Researcher: What stands out at this site is a methionine, exposed on a strand among many charged neighbours. The protein is a putative restriction endonuclease from Enterobacteriaceae. What would an antibody need in order to hold on there?

The target's sequence: MESNSAARLKAELIEHNVSGSFDAGNFALLTKKPRLIDTLANQLLETHFPASLQNNIADELGFDIQHTLSQRDPKFCQMVLRAYNYQCAICGFNMRHDNAPIALEAAHIRWKQHQGPCEVPNGLALCAIHHKAFDRGSIGLDENMRIVISEAVNGTSAVVQQLFWDYAEKVITLPQSKSNYPNEKFIEWHQTEVFKKA
The starting antibody, heavy chain variable domain then light: VH: EVQLVESGGGLVQPGGSLRLSCAASGFTEDVVPMHWVRQAPGKGLEWVASINPHFGTTYYADSVKGRFTISADTSKNTAYLQMNSLRAEDTAVYYCARVDFWAPSGNAFAYWGQGTLVTVSS VL: DIQMTQSPSSLSASVGDRVTITCRASQSILNRLAWYQQKPGKAPKLLIYSASSLQSGVPSRFSGSRSGTDFTLTISSLQPEDFATYYCQQTYFTKGGQRTFGQGTKVEIK

Structure prediction before any mutation:
Amino acid sequence: MESNSAARLKAELIEHNVSGSFDAGNFALLTKKPRLIDTLANQLLETHFPASLQNNIADELGFDIQHTLSQRDPKFCQMVLRAYNYQCAICGFNMRHDNAPIALEAAHIRWKQHQGPCEVPNGLALCAIHHKAFDRGSIGLDENMRIVISEAVNGTSAVVQQLFWDYAEKVITLPQSKSNYPNEKFIEWHQTEVFKKA
Amino acid sequence: EVQLVESGGGLVQPGGSLRLSCAASGFTEDVVPMHWVRQAPGKGLEWVASINPHFGTTYYADSVKGRFTISADTSKNTAYLQMNSLRAEDTAVYYCARVDFWAPSGNAFAYWGQGTLVTVSS
Amino acid sequence: DIQMTQSPSSLSASVGDRVTITCRASQSILNRLAWYQQKPGKAPKLLIYSASSLQSGVPSRFSGSRSGTDFTLTISSLQPEDFATYYCQQTYFTKGGQRTFGQGTKVEIK
Repeated sequence: MESNSAARLKAELIEHNVSGSFDAGNFALLTKKPRLIDTLANQLLETHFPASLQNNIADELGFDIQHTLSQRDPKFCQMVLRAYNYQCAICGFNMRHDNAPIALEAAHIRWKQHQGPCEVPNGLALCAIHHKAFDRGSIGLDENMRIVISEAVNGTSAVVQQLFWDYAEKVITLPQSKSNYPNEKFIEWHQTEVFKKA
Repeated sequence: EVQLVESGGGLVQPGGSLRLSCAASGFTEDVVPMHWVRQAPGKGLEWVASINPHFGTTYYADSVKGRFTISADTSKNTAYLQMNSLRAEDTAVYYCARVDFWAPSGNAFAYWGQGTLVTVSS
Repeated sequence: DIQMTQSPSSLSASVGDRVTITCRASQSILNRLAWYQQKPGKAPKLLIYSASSLQSGVPSRFSGSRSGTDFTLTISSLQPEDFATYYCQQTYFTKGGQRTFGQGTKVEIK
């Protein structure tokens, strides 16, 4: 299970990554060109998953994906963070170094990859922990912008209590302007397609 | 004191139209979703339509889609239900309802109007 | 599309009785269920929200509980003013914004 070379690891992933069949020609091509697997995996990840999940999925599958620069929408990020006064909408995390925010991100409620617009009613300012949890469907919002926690989530440490259980059912920290509130249509999409009830 | 007051009910023949109003007063929130719920005589409660006045987002029960239109005038804190192509089965008391947005009861309908009777009869 | 199946449709009880009304959701709605009381000629009144939380001003003899997709309203000791029709409502935000009610349970004096 452990591999000491990238070529051997990639060949193992090719063989285990396929539940259907490859014809013999395609299989031989993929085993001879292990970087082709990384390219295909990267295209699949970029097409279907937000950037916040891509590295975790690649790590779980053992792919070596080279992302030197993720495409970002700097205007979307700036607008969302400004609207939420540079704090996590769930826990209020606002740590700064020389007035630069640390680990505070603009999340899409409806994923960009699934026609989510880059506009503030489709955005949340979230710390990195809550951003990952939101995109994974461990937490969500209801139509009144109250925090919903999946019944599949476990965790008993004081930190999990302070970051998640203590915020269950509470309204998020809302933007000052009501025109910047999360739109329930995007929340509906996230509740239907991302949030994991159990 | 918080109030929801419906008006505009009455007698109308099949195929006719009627417009209901729900005036809200005493609420501290400027813009909160408004809901219509109806109850036919001797029957249970049926959700009809909802509007978020801020975004103009609307939702309808399948039984009224294409015939009913919900709207709001935020300057008057009033929601409207335009009912077209009325049928006998639309005969009901029509209630407006809303959540208490900041309260723990958030998703439940904490506030109800008195209802207005709509009768669709030849 | 979430269906709410409420039972019984009616029941007869005496003052002081323990009364139990059940409501079943066709799929998981978490704790997103409300209970309402309605007296003839009156608007519904919210009793219970979030499956088990008591609305302000509602007597403590009312309680709600949940087991999976099964929800229960209990009146521990029925009072004369409790003879009414009771409705459950799913309040889980779904596609289409539906707010489905149960069929109702009429509680009558024996």

Modeller: The methionine is the target's Met145. Around it lie acids such as Glu143, Glu169, Glu184 and Glu188, and bases such as Lys178 and Lys197. I number residues sequentially along each chain. All the poses and rankings here are computed; none has been measured.

Researcher: The first step is a swap in the third heavy-chain loop, phenylalanine 101 to glutamate. What does the phenylalanine do?

Modeller: Its ring lies against the target's Asn144, Met145 and Leu174, while its backbone hydrogen-bonds to Arg146. With glutamate, the design ranks far lower in the predictions, and the incumbent stays. The model finds no placement it trusts, so there are no new contacts to read. A likely reason is that a charged side chain suits Met145 and Leu174 poorly.

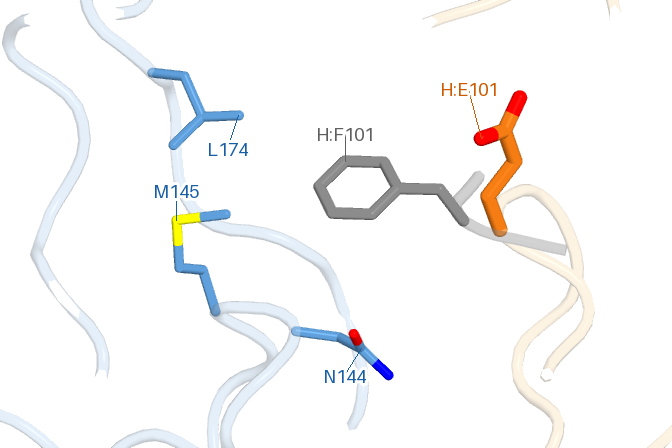
Heavy-chain phenylalanine 101 to glutamate, old side chain in gray and new in orange, with the target's Asn144, Met145 and Leu174 in blue. Only one of the repeated predictions is pictured each time, with dashes for its possible hydrogen bonds; a bond that most other predictions lack is treated as absent in the text.

Researcher: In the same loop, take glycine 106 to isoleucine. Glycine has no side chain to offer, so what is there now?

Modeller: Only light contact with the target's Asn144 and Arg146. The swap leaves predicted affinity about where it was, so the incumbent is unchanged. Isoleucine does reach Arg146 and Glu169, but a greasy side chain probably gains little from two charged ones.

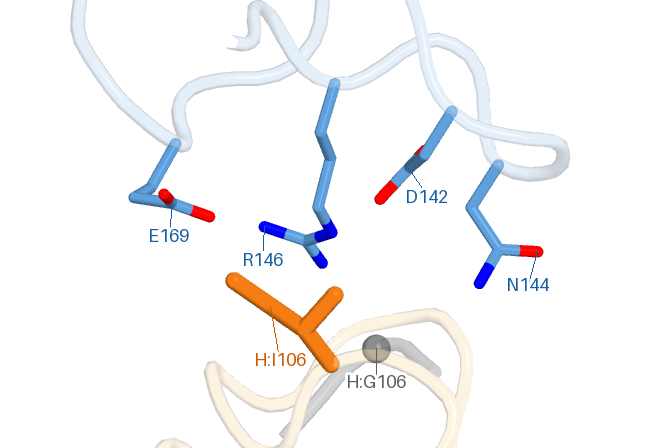
Heavy-chain glycine 106 to isoleucine, near the target's Asp142, Asn144, Arg146 and Glu169.

Researcher: Back to heavy-chain phenylalanine 101, this time to serine. The ring's contacts with Asn144, Met145 and Leu174 are at stake again.

Modeller: Here the modelled interface neither improves nor deteriorates appreciably, and the incumbent remains. Serine loses the ring's contacts but keeps the backbone hydrogen bond to Arg146. Since a small neutral residue is tolerated, the trouble with glutamate was probably its charge more than the missing ring.

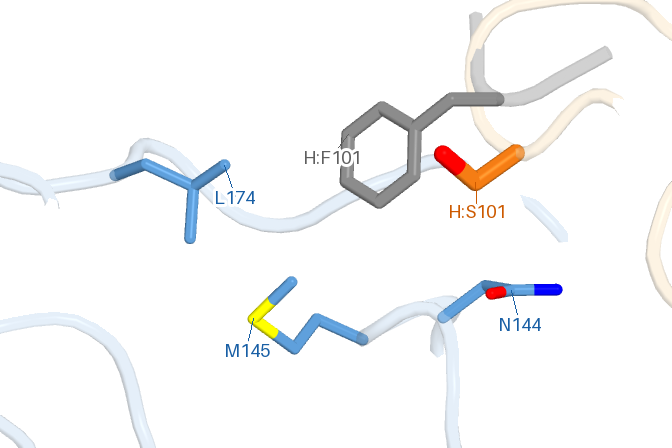
Heavy-chain phenylalanine 101 to serine, beside the target's Asn144, Met145 and Leu174.

Researcher: Now the third light-chain loop: lysine 95 to tyrosine. The lysine sits against the target's Glu188 and hydrogen-bonds to it through its backbone.

Modeller: The tyrosine version ranks level with the incumbent, which is kept. The new ring spreads over Glu143, Glu184, Ile187, Glu188 and Gln191, and its side chain hydrogen-bonds to the backbone of Glu143. The backbone bond to Glu188 is lost. The contacts don't explain why so much added reach brings no predicted gain.

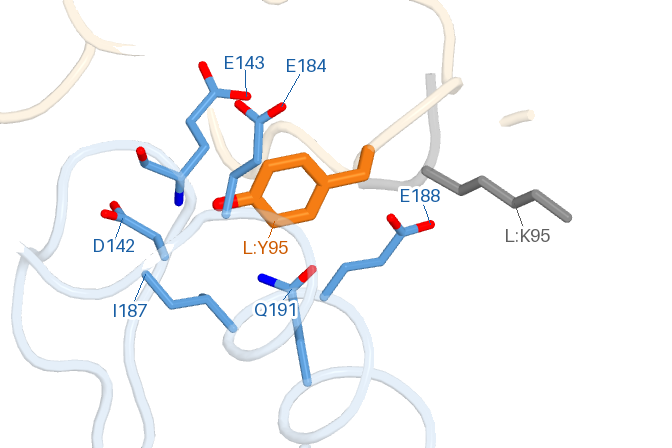
Light-chain lysine 95 to tyrosine, with the target's Asp142, Glu143, Glu184, Ile187, Glu188 and Gln191.

Researcher: In the second heavy-chain loop, tyrosine 59 to leucine. What would be given up?

Modeller: Very little: the tyrosine only grazes the target's Glu184 and Glu188. Predicted affinity holds steady, and the incumbent stands. Leucine makes no lasting contact with the target, and with so little to lose, a flat result is unsurprising.

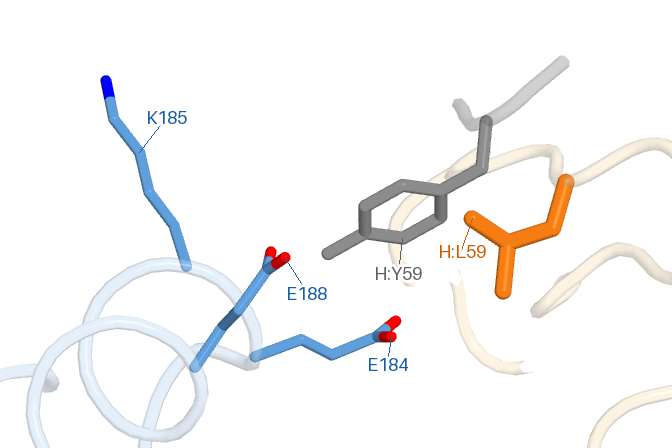
Heavy-chain tyrosine 59 to leucine, near the target's Glu184, Lys185 and Glu188.

Researcher: Next, light-chain tyrosine 92 to leucine, in the third loop. The tyrosine hydrogen-bonds to the target's Gln191 and rests against Lys197.

Modeller: This swap is expected to enhance affinity, so leucine 92 is carried forward in a new incumbent. Leucine keeps the contact with Lys197 and gives up the bond to Gln191. Elsewhere, heavy-chain Tyr59 now hydrogen-bonds to the target's Glu188. The contacts don't settle which change matters.

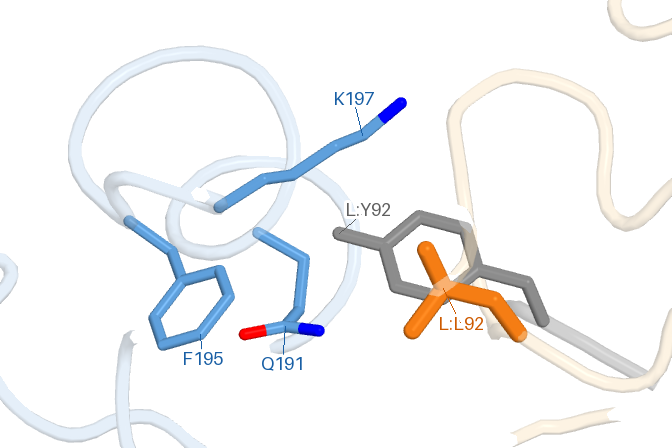
Light-chain tyrosine 92 to leucine, near the target's Gln191, Phe195 and Lys197.

Researcher: Then heavy-chain tyrosine 59 to leucine deserves a second look on this incumbent, where the tyrosine touches Glu184 and Glu188 and bonds to the latter.

Modeller: This time the modelled interface deteriorates, and tyrosine 59 stays. Leucine merely brushes the target's Glu143. It cannot hydrogen-bond to a glutamate through its side chain, which probably accounts for the loss. The same swap was neutral when the tyrosine had no such bond.

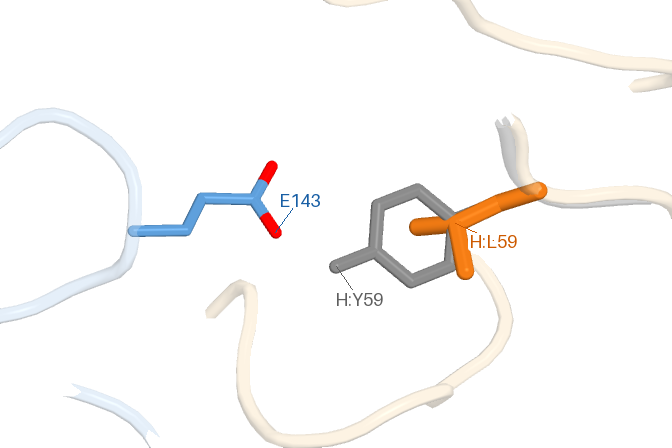
Heavy-chain tyrosine 59 to leucine on the later incumbent, near the target's Glu143.

Researcher: Also in the second heavy-chain loop, phenylalanine 55 to serine. The ring lies against the target's Pro121, Pro182 and Asn183.

Modeller: There is no real movement in the ranking, and the incumbent is retained. Serine drops all three contacts and hydrogen-bonds to Glu184 instead. That new polar bond may make up for the lost ring.

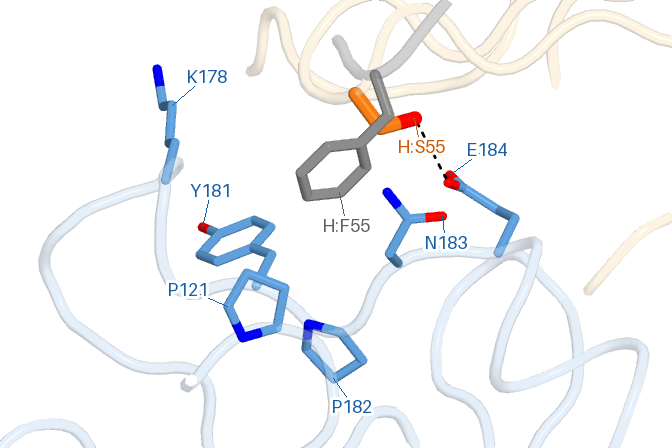
Heavy-chain phenylalanine 55 to serine, with the target's Pro121, Lys178, Tyr181, Pro182, Asn183 and Glu184.

Researcher: And the same phenylalanine 55 to histidine, which is still a ring but a polar one?

Modeller: Again the prediction is a draw, with no change to the incumbent. Histidine touches the target's Pro121, Ser179 and Asn183, and its side chain hydrogen-bonds to the backbone of Tyr181. It loses Pro182, though, so the exchange may simply balance.

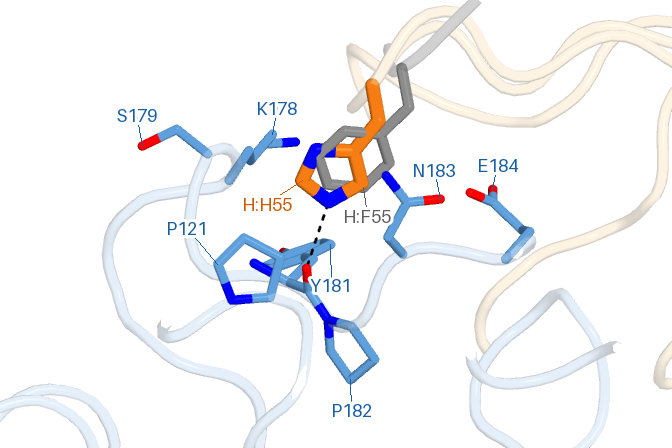
Heavy-chain phenylalanine 55 to histidine, with the target's Pro121, Lys178, Ser179, Tyr181, Pro182, Asn183 and Glu184.

Researcher: Stay there and take phenylalanine 55 to tryptophan, with the same starting contacts on Pro121, Pro182 and Asn183.

Modeller: The tryptophan design ranks higher in the predictions and becomes the incumbent, alongside light-chain leucine 92. The larger ring keeps all three contacts, adds Tyr181, and hydrogen-bonds to the backbone of Pro182. Greater aromatic surface together with a polar group is the likely advantage.

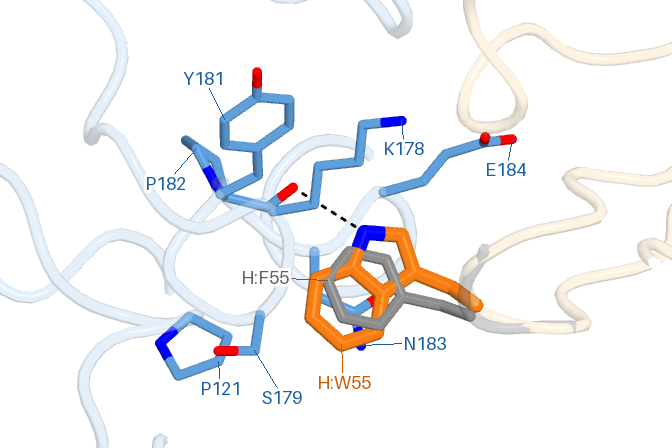
Heavy-chain phenylalanine 55 to tryptophan, with the target's Pro121, Lys178, Ser179, Tyr181, Pro182, Asn183 and Glu184.

Researcher: In the first light-chain loop, asparagine 31 to aspartate. The asparagine hydrogen-bonds to the target's Glu169.

Modeller: Predicted affinity barely shifts, and asparagine stays in the incumbent. Aspartate puts a second negative charge close to Glu169, which should be unfavorable. However, light-chain Arg32 now forms a salt bridge with that same glutamate, which may offset the cost.

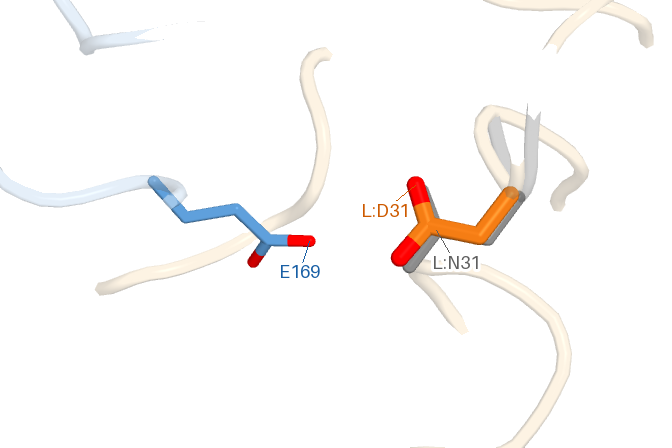
Light-chain asparagine 31 to aspartate, beside the target's Glu169.

Researcher: In the first heavy-chain loop, aspartate 30 to tyrosine. The aspartate holds a salt bridge with the target's Lys178.

Modeller: The two designs rank about equally, so the incumbent keeps its aspartate. Tyrosine has only a glancing contact with Lys178. The salt bridge disappears at no clear predicted cost, perhaps because a charge pair at the surface often adds little.

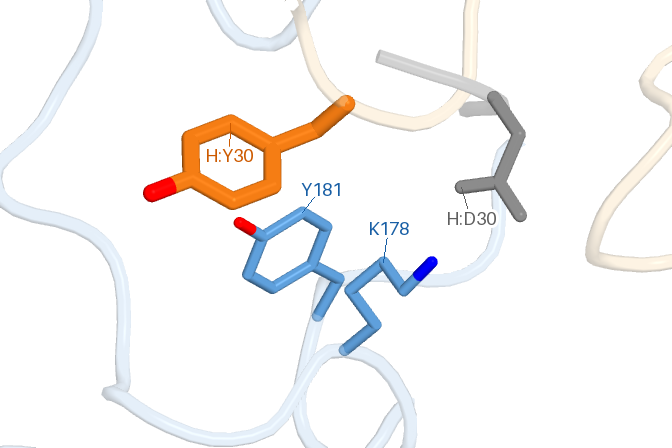
Heavy-chain aspartate 30 to tyrosine, near the target's Lys178 and Tyr181.

Researcher: Return to position 55 of the heavy chain, now tryptophan 55 to lysine. The tryptophan covers Pro121, Tyr181, Pro182 and Asn183 and bonds to the backbone of Pro182.

Modeller: This swap is expected to reduce affinity by a large margin, and tryptophan 55 is kept. Lysine touches only the target's Asn183 and hydrogen-bonds to the backbone of Ser179. The broad aromatic contact is gone, and a positive charge near Lys178 probably makes matters worse.

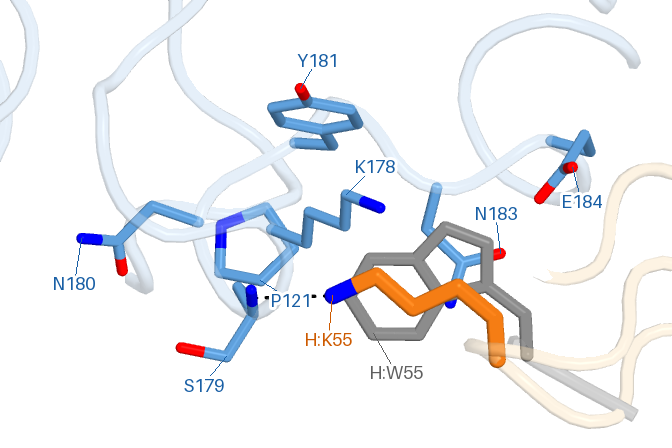
Heavy-chain tryptophan 55 to lysine, with the target's Pro121, Lys178, Ser179, Asn180, Tyr181, Asn183 and Glu184.

Researcher: Beside aspartate 30 in the first heavy-chain loop, valine 31 to phenylalanine. The valine rests on the target's Lys178 and Tyr181.

Modeller: The modelled interface improves, and phenylalanine 31 joins tryptophan 55 and leucine 92 in the incumbent. The new ring keeps Tyr181 and exchanges Lys178 for Met145. An aromatic side chain probably suits that nonpolar methionine and the tyrosine ring better than a small valine does.

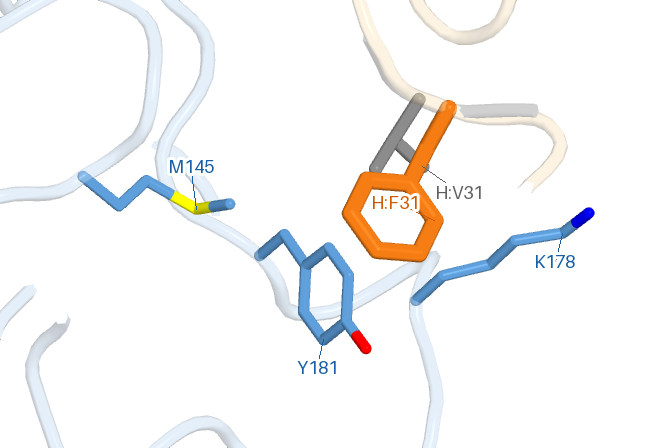
Heavy-chain valine 31 to phenylalanine, with the target's Met145, Lys178 and Tyr181.

Researcher: In the third heavy-chain loop, asparagine 107 to phenylalanine. The asparagine hydrogen-bonds to the target's Asp142, Glu143 and Asn144.

Modeller: The ranking is essentially unchanged, and the incumbent keeps its asparagine. Phenylalanine lies against Asp142, Arg146 and Glu169 but makes none of those hydrogen bonds. Added ring contact may roughly cancel the lost polar ones.

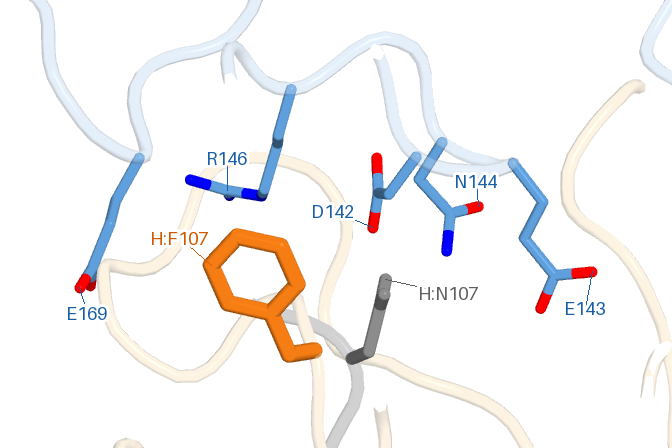
Heavy-chain asparagine 107 to phenylalanine, with the target's Asp142, Glu143, Asn144, Arg146 and Glu169.

Researcher: Where does that leave the design?

Modeller: The overall best carries three swaps: heavy-chain valine 31 to phenylalanine, heavy-chain phenylalanine 55 to tryptophan, and light-chain tyrosine 92 to leucine. It ranks far higher than the starting design, and its predicted pose is confident.

The final sequence, heavy chain then light: VH: EVQLVESGGGLVQPGGSLRLSCAASGFTEDFVPMHWVRQAPGKGLEWVASINPHWGTTYYADSVKGRFTISADTSKNTAYLQMNSLRAEDTAVYYCARVDFWAPSGNAFAYWGQGTLVTVSS VL: DIQMTQSPSSLSASVGDRVTITCRASQSILNRLAWYQQKPGKAPKLLIYSASSLQSGVPSRFSGSRSGTDFTLTISSLQPEDFATYYCQQTLFTKGGQRTFGQGTKVEIK

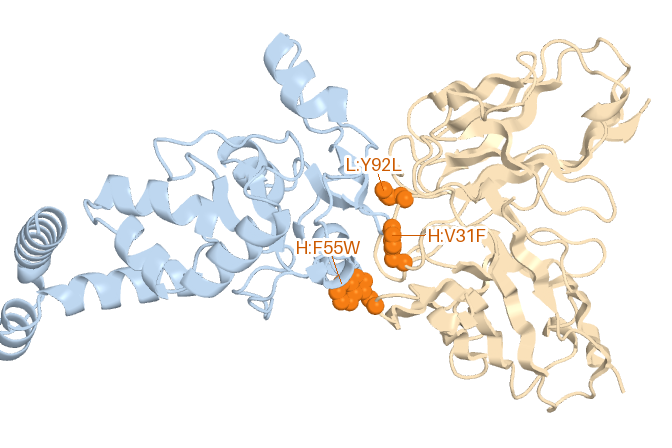
The whole final complex, target in pale blue and antibody in pale orange, with the side chains that differ from the start as orange spheres.

Researcher: So what does this target want from a binder?

Modeller: The predictions favor a large aromatic at heavy-chain position 55, against Pro121, Tyr181, Pro182 and Asn183. Tryptophan does best there; phenylalanine, serine and histidine rank alike below it, and lysine is the one to avoid. At heavy-chain 31, phenylalanine is favored over valine, facing Met145 and Tyr181.

At heavy-chain 59, tyrosine is worth keeping once it bonds to Glu188, though not before. At heavy-chain 101, avoid glutamate; phenylalanine and serine rank alike, so the ring itself looks optional. Leucine is favored at light-chain 92, for reasons the contacts leave open.

Several other positions look forgiving in the single swaps tried: heavy-chain 30, 106 and 107, and light-chain 31 and 95. Losing a salt bridge or gaining contacts there changes little in the predictions. More contact, then, is not a reliable guide by itself. What the predictions reward is aromatic surface over the proline, tyrosine and methionine patch, a polar partner for Glu188, and no misplaced charge at heavy-chain 55 or 101.